The target is the ribonuclease P protein component from Alkaliphilus metalliredigens.

Target sequence: MQSNNKLKKNQDFRMVYQKGRSMANKLLIIYIVNNNLEYNRIGFTVSKKVGNSVVRSRVKRLMKESYRLNEGKIKTSHDIVFIARPNCKESTYKEIESALLHLIRKMKLIS

Starting minibinder sequence: QAEEFMNKEELEYMYEFAKEFLETPNGEGFDVEFYGPDISKEDEQAIIDLQRSFFEIVYEKVKKLRQ

Computed backbone of the complex, before any changes:
């Protein structure tokens, strides 16, 4: 733990991380920040309003699969959170993949 | 360059999710599924913190707009 000027330095980093970018479409919401890594870190979240645990697990799996299969097109050095909106409950894989790529493109994350 | 952020209508919609998340004990139903090469517990925590920060930003922004 750095204790000398760490507080001021941490506050500067926190402000940078807090200035992320976000966007929504009909199925998904994205929030991103730059990180200091050479890879991305991704999280997928589904609220209880989307459905029961079976539905939520399916939707999380489809979002993760959509990202994994398209990972090669996506710029690195970002922390990314995707949030599923209730319309995902009955969405197909293709619809979720399209929504995810739409957000990636709009956020200028296509490499 | 101006940062892209959700418009007012999208923020109002997102507010309901942010409120639900922040009022849910232990975040039940909002579990994050992670992806990344060799993702560590520290990496997982960073993503959890990012999600919370996002919901807090949305919640406070909409609350302020509603005053």
């Amino acid at each position: 733990m750095q204790s000398n000027n760490k507080l001021k330095k941490n506050q500067d980093f926190r402000m940078v991380y807090q200035k992320g970018r976000s966007m929504a479409n009909k199925l998904l919401i994205i929030y991103i920040v730059n990180n200091n890594l050479e890879y991305n870190r991704i999280g997928f979240t589904v609220s209880k309003k989307v459905g029961n645990s079976v539905v939520r697990s399916r939707v999380k799996r489809l979002m993760k699969e959509s990202y994994r299969l398209n990972e090669g097109k996506i710029k690195t050095s970002h922390d990314i959170v995707f949030i599923a909106r209730p319309n995902c409950k009955e969405s197909t894989y293709k619809e979720i993949e399209s929504a995810l790529l739409h957000l990636i493109r709009k956020m200028k994350l296509i490499s | 360059q101006a940062e892209e952020f959700m418009n007012k209508e999208e923020l109002e919609y997102m507010y309901e999710f942010a409120k639900e998340f922040l009022e849910t004990p232990n975040g039940e139903g909002f579990d994050v599924e992670f992806y990344g090469p060799d993702i560590s517990k520290e990496d997982e925590q960073a993503i959890i913190d990012l999600q919370r920060s996002f919901f807090e930003i949305v919640y406070e922004k909409v609350k302020k707009l509603r005053q």

All structures and binding outcomes here are computed predictions, and none has been checked by experiment.

## Design 1

Q: The starting sequence is the first working design. What does F17L, in the binder's first helix, do to it?

A: Predicted affinity increases. F17 lies against target K49, R85 and P86, while the smaller leucine keeps only K49. Nearby, binder E10 gains a salt bridge with target R85, and binder M6 and Y13 reach target A24 and I29, respectively. Removing the bulky ring may let the helix settle into a better fit. F17L is carried forward.

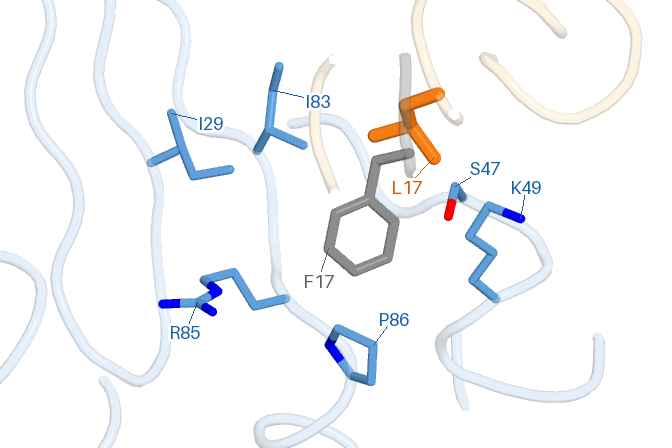
F17L, with the old side chain in gray, the new one in orange, and target residues including K49, R85 and P86 in blue. Only one of the repeated predictions is pictured each time, with dashes for its possible hydrogen bonds; the text goes by what most predictions agree on, which may be fewer bonds.

## Design 2

Q: How does E16Q + F30Y, in the binder's first helix and its strand, compare with the working design?

A: It underperforms in silico. Position 16 only grazes target K49 with either side chain, and Y30 rests on target T45 and S47 as F30 does. Binder Q51 gains contact with target V81, while binder E10 loses target A24. Removing a negative charge near a lysine or adding a hydroxyl to a packed ring could each carry a cost, but neither substitution is tested alone. Both are dropped.

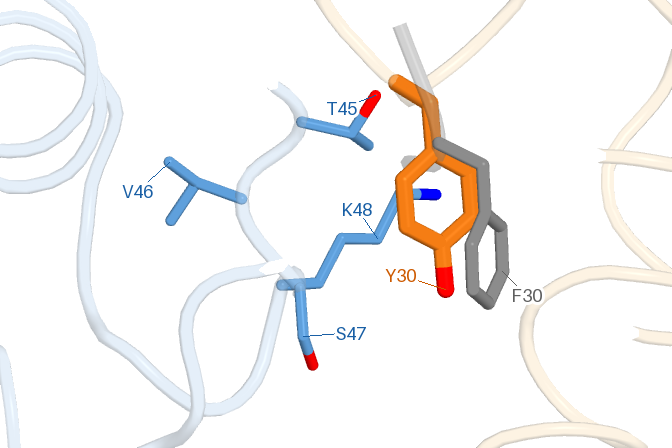
F30Y beside target T45, V46, S47 and K48.

## Design 3

Q: What follows from E23K, a charge reversal in the binder's first helix?

A: Predicted affinity stays about the same. Neither side chain has a lasting contact with the target, which probably explains the tolerance. Elsewhere, binder E20 loses its salt bridge with target K49, and binder V32 picks up target T45. The working design keeps E23.

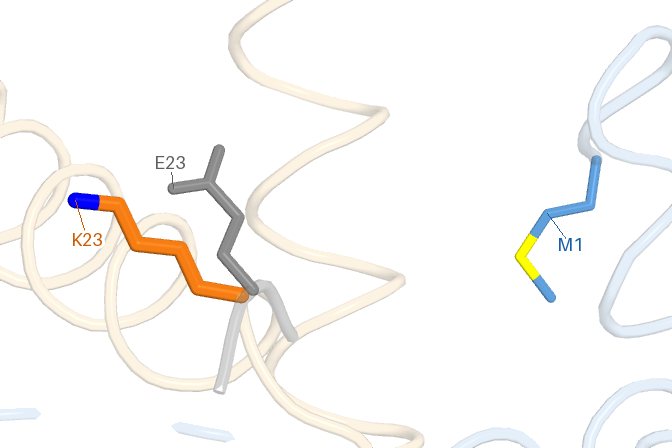
E23K shown with target M1.

## Design 4

Q: Does E60Q, in the binder's second helix, alter predicted binding?

A: There is no appreciable change. Position 60 does not engage the target as either glutamate or glutamine, and the other contacts stay as they are. Its charge appears to matter little to the interface, and the substitution is not kept.

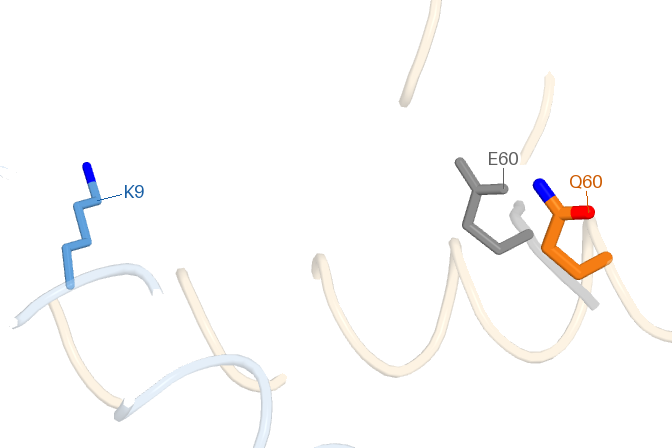
E60Q shown with target K9.

## Design 5

Q: How does the binder fare with D43I in its second helix?

A: It is predicted to bind more weakly. D43 both lies against target R41 and forms a salt bridge with it. Isoleucine still touches the arginine but cannot pair with its charge, and binder I47 also loses target I42. New contacts from binder D31, V32 and Q51 to target R56, T45 and V81, respectively, do not make up the difference. The likely lesson is that R41 favors a polar partner here. D43 stays.

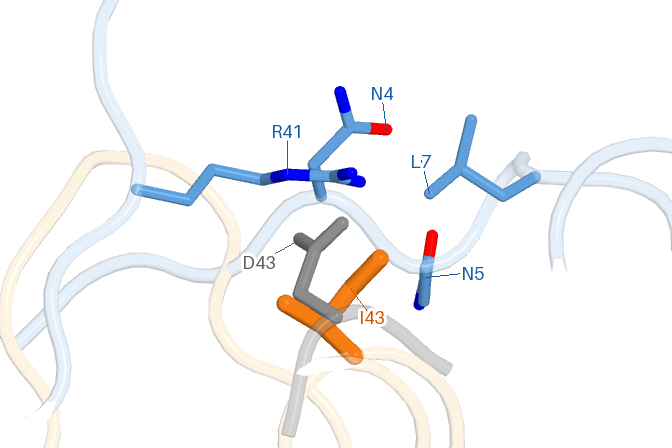
D43I near target N4, N5, L7 and R41, with the old binder superimposed on the new pose.

## Design 6

Q: What is the effect of F54M in the binder's second helix?

A: The design performs about as well as the working design in silico. The phenylalanine ring spans target S22, I29, Y31 and I83, whereas methionine reaches only Y31 and I83. On the strand, binder D31 gains target R56 and binder V32 gains target T45. A flexible hydrophobic side chain seems to cover enough of this largely nonpolar patch, but it brings no advantage, and F54 is retained.

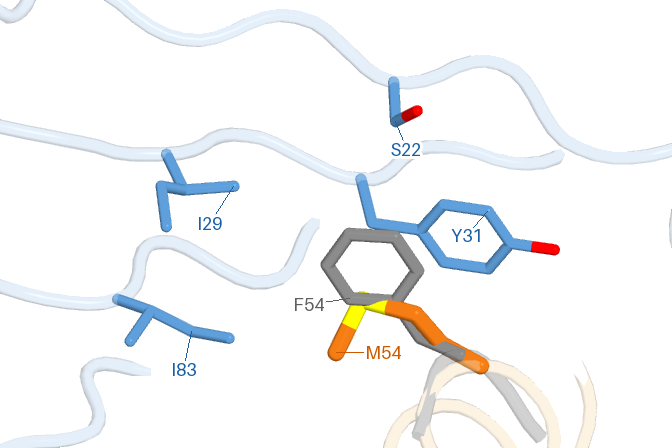
F54M among target S22, I29, Y31 and I83.

## Design 7

Q: E56K reverses a charge in the binder's second helix. What happens?

A: Predicted binding is essentially unchanged. Position 56 has no stable target partner before or after. Binder V32 and Q51 add contacts with target T45 and V81, respectively, without an evident benefit. The working design stays as it is.

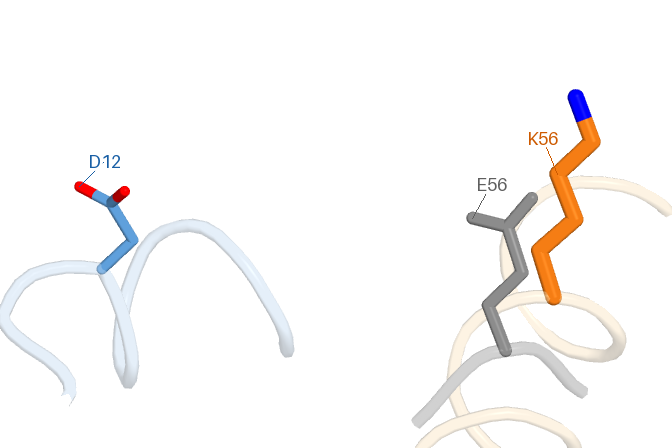
E56K shown with target D12.

## Design 8

Q: What comes of M14A + V32I, in the binder's first helix and its strand?

A: The pair is predicted to boost binding. M14 contacts target I29 and I83, while alanine only brushes I29. I32 sits over target G43 as valine does, and because glycine has no side chain, there may be room there for the extra carbon.

Binder E9 gains a salt bridge with target R85, and the backbone of binder D31 gains a hydrogen bond to target K60. Binder Y13 switches its hydrogen bond from the backbone of target A84 to target S47. This suggests a small resettling of the interface, though neither substitution can be credited alone. Both join F17L in the working design.

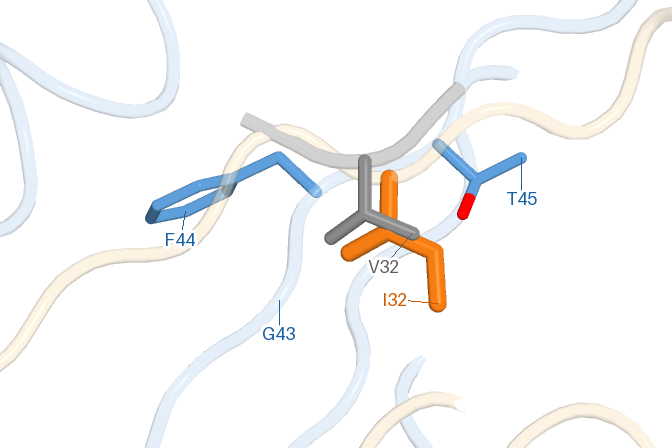
V32I beside target G43, F44 and T45.

## Design 9

Q: E10D shortens an acidic side chain in the binder's first helix. How does it compare?

A: It comes out about level in silico. Aspartate preserves the contact with target A24 and the salt bridge with target R85, so the shorter reach appears sufficient. Binder G29 and D31 gain backbone hydrogen bonds with target K48 and V46, respectively, while the polar contacts gained in design 8 disappear. E10D is not carried forward.

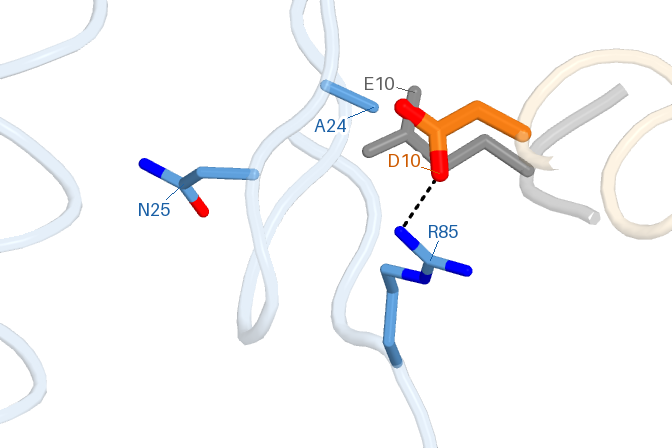
E10D with target A24, N25 and R85.

## Design 10

Q: What does A46L, in the binder's second helix, do to predicted affinity?

A: It makes little difference. Alanine is only marginally in touch with target R41 and D79, and leucine merely skims R41, so the added bulk seems to find no pocket. Contacts shift elsewhere, with binder F30 gaining target S47 and binder F5 losing target S22, among others. The working design keeps A46.

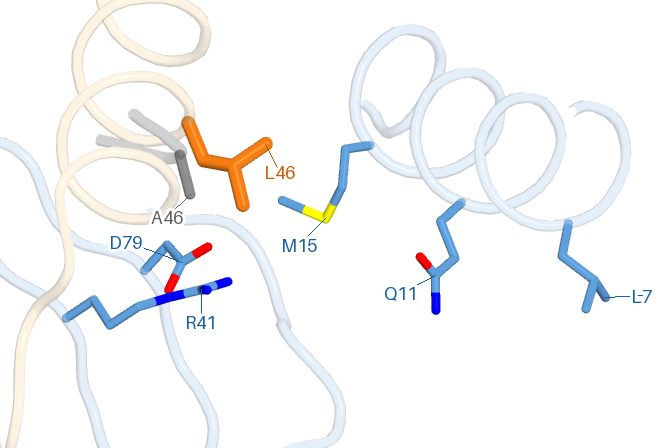
A46L with target residues including R41 and D79.

## Design 11

Q: How does F55L, in the binder's second helix, turn out?

A: This design is expected to be a weaker binder. F55 rests against target I83, whereas leucine makes no consistent target contact. Binder E33 also loses its packing against target F44, and binder D31 its hydrogen bond to target K60, although binder Y13 regains its bond to target A84. The ring's longer reach is probably needed to meet I83, so hydrophobicity alone may not suffice. F55 stays.

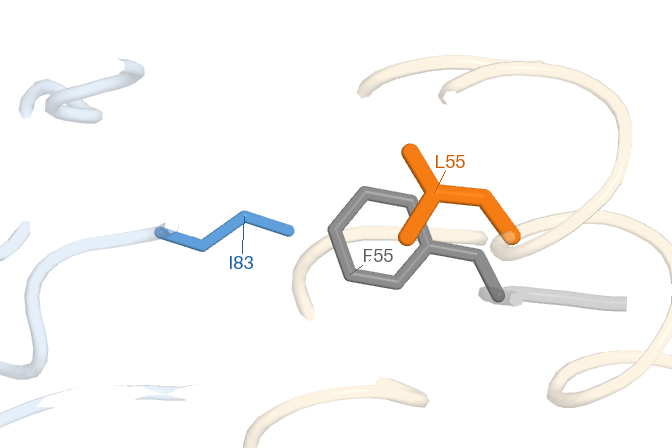
F55L beside target I83.

## Design 12

Q: What is the result of E4I in the binder's N-terminal loop?

A: The design is predicted to bind more tightly. E4 has no persistent target contact, and I4 only grazes target S22, so the new side chain's packing explains little. The main change is in its neighbors: binder A2 and E3 form backbone hydrogen bonds with target Q18 and G20, respectively, and E3 lies against target R21.

Isoleucine favors an extended backbone, which may help this segment line up along the target's strand. The gain comes despite the loss of binder F5's packing against target S22, binder E10's salt bridge with target R85 and binder Y13's hydrogen bond to target S47. E4I enters the working design.

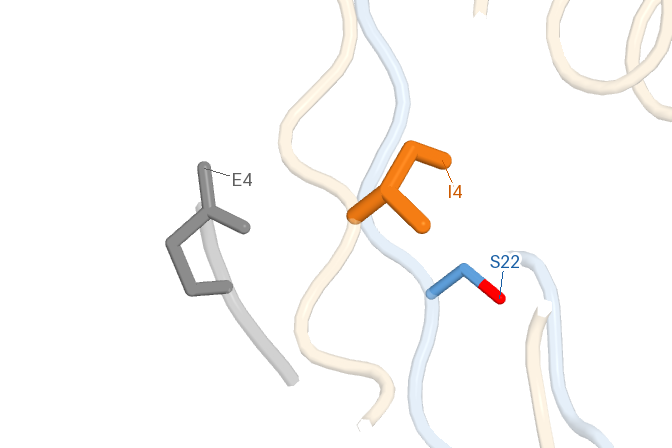
E4I near target S22, with the old binder superimposed on the new pose.

## Design 13

Q: How does E9I + L17P, both in the binder's first helix, compare with the working design?

A: Predicted affinity decreases sharply. I9 gives up the salt bridge that E9 makes with target R85. P17 loses leucine's contact with target K49 and only faintly touches target I29 and I83. The backbone bonds from binder A2 and E3 to target Q18, G20 and S22 also vanish. Proline lacks the amide hydrogen that a helix needs, so distortion spreading to the N-terminus is plausible, though this design cannot separate the substitutions. Neither is kept.

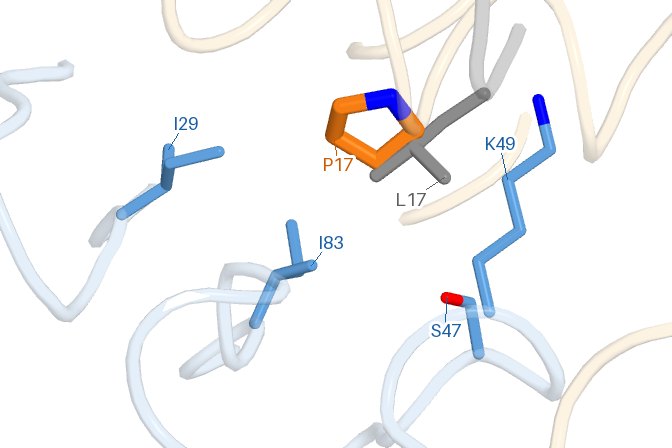
L17P among target I29, S47, K49 and I83.

## Design 14

Q: What happens with I4L + D43N, in the binder's N-terminal loop and second helix?

A: Expected binding is much the same. L4 brushes target S22 just as I4 does. N43 stays against target R41, with a hydrogen bond replacing the salt bridge. The binder's strand loses contacts with target V46, S47 and R56 but gains a hydrogen bond to target K60. Set beside D43I, this suggests that a neutral polar partner can satisfy R41, although I4L could mask a small cost. The working design is unchanged.

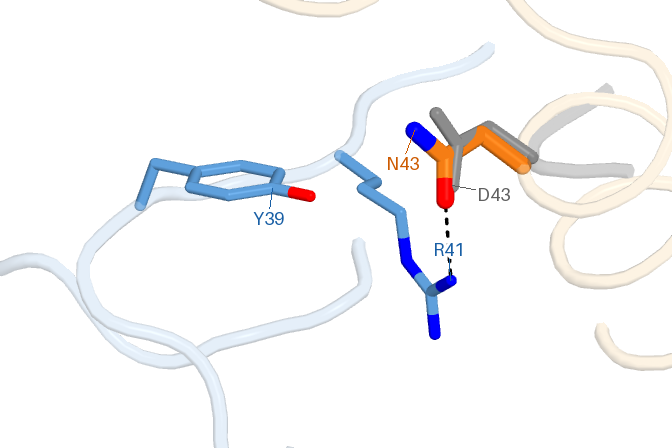
D43N with target Y39 and R41.

## Design 15

Q: What is the effect of E9Q in the binder's first helix?

A: Predicted affinity holds about steady. Glutamine loses the salt bridge with target R85 and finds no replacement partner. That bridge therefore looks dispensable, which points to proline as the likelier cause of the large drop in design 13, though E9I itself is not tested alone. E9 remains.

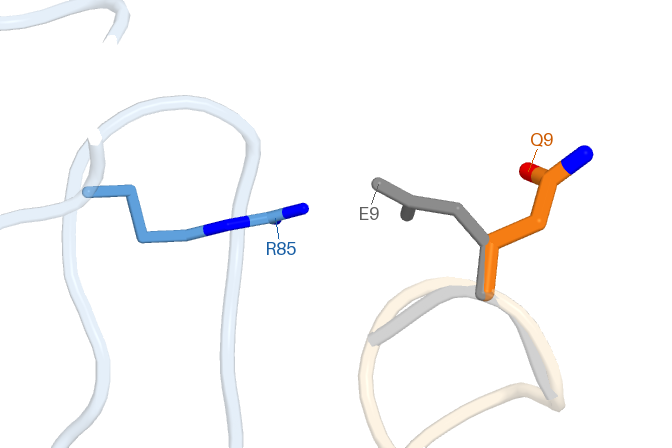
E9Q beside target R85.

## Design 16

Q: How does the binder fare with S53I in its second helix?

A: It roughly matches the working design in silico. Serine contacts target Y17, and isoleucine extends this to target R14 and Q18. The contacts do not explain why the wider footprint brings no gain. S53I is not adopted.

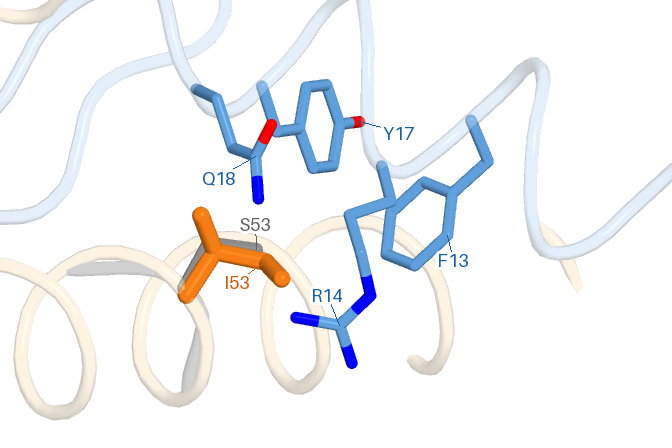
S53I with target F13, R14, Y17 and Q18.

## Design 17

Q: What comes of E3H + Q51H, in the binder's N-terminal loop and second helix?

A: No clear shift in binding is predicted. H3 loses the contact with target R21 but keeps the backbone hydrogen bonds with target G20 and S22, which need no particular side chain. H51 preserves glutamine's hydrogen bond and packing with target T45 and also touches target V81. Among other shifts, binder E10 regains its salt bridge with target R85 and binder D31 loses packing against target R56. The preserved hydrogen bonds may account for the even result. Neither substitution is kept.

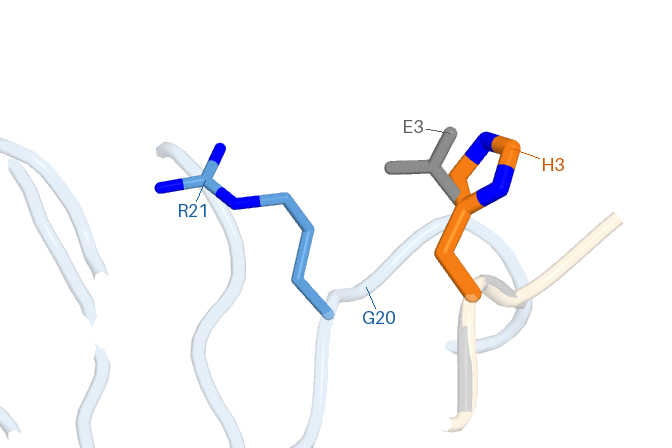
E3H beside target G20 and R21.

## The overall result

The best of the series is design 12, which carries E4I + M14A + F17L + V32I. It outperforms the starting design in silico by a wide margin, and its interface is predicted with confidence.

Final sequence: QAEIFMNKEELEYAYELAKEFLETPNGEGFDIEFYGPDISKEDEQAIIDLQRSFFEIVYEKVKKLRQ

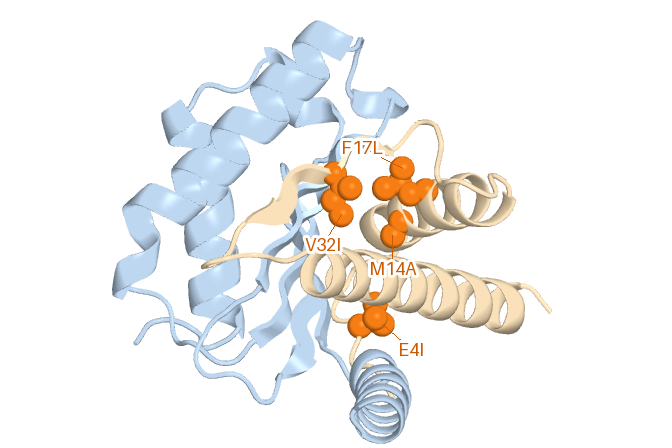
The whole final complex, with the target in pale blue, the binder in pale orange and the side chains that differ from the start as orange spheres.

## What this target wants from a binder

The predictions favor a binder that pairs its backbone with the target's. Binder G29, D31, E33 and Y35 bond along target I42 to K48, while binder A2, E3 and F5 bond along target Q18 to S22. Isoleucine is preferred to glutamate at binder position 4, and leucine appears to serve too. In the first helix, leucine is preferred to phenylalanine at position 17, and A14 is favored together with I32 on the strand.

The modelled hydrophobic contact rests largely on binder L50, F54 and F55, which cover target I29, Y31, V81 and I83. Binder position 55 favors phenylalanine over leucine, while position 54 tolerates methionine. Binder Y13 and Y35 also make broad contacts, though they and L50 are never varied.

Polar side chains complete the interface. Binder position 43 favors a group that can form a salt bridge or hydrogen bond with target R41, and glutamine or histidine at binder position 51 bonds to target T45. Acidic binder residues E9, E20, D31 and E33 meet the target's lysines and arginines, but not every salt bridge matters, as E9Q shows.

The predictions argue against a nonpolar residue at binder position 43, a shorter side chain at 55, the E16Q + F30Y pair and, by inference, proline within the first helix. They show little to gain from changing charges at binder positions 23, 56 and 60, or from adding bulk at 46 and 53.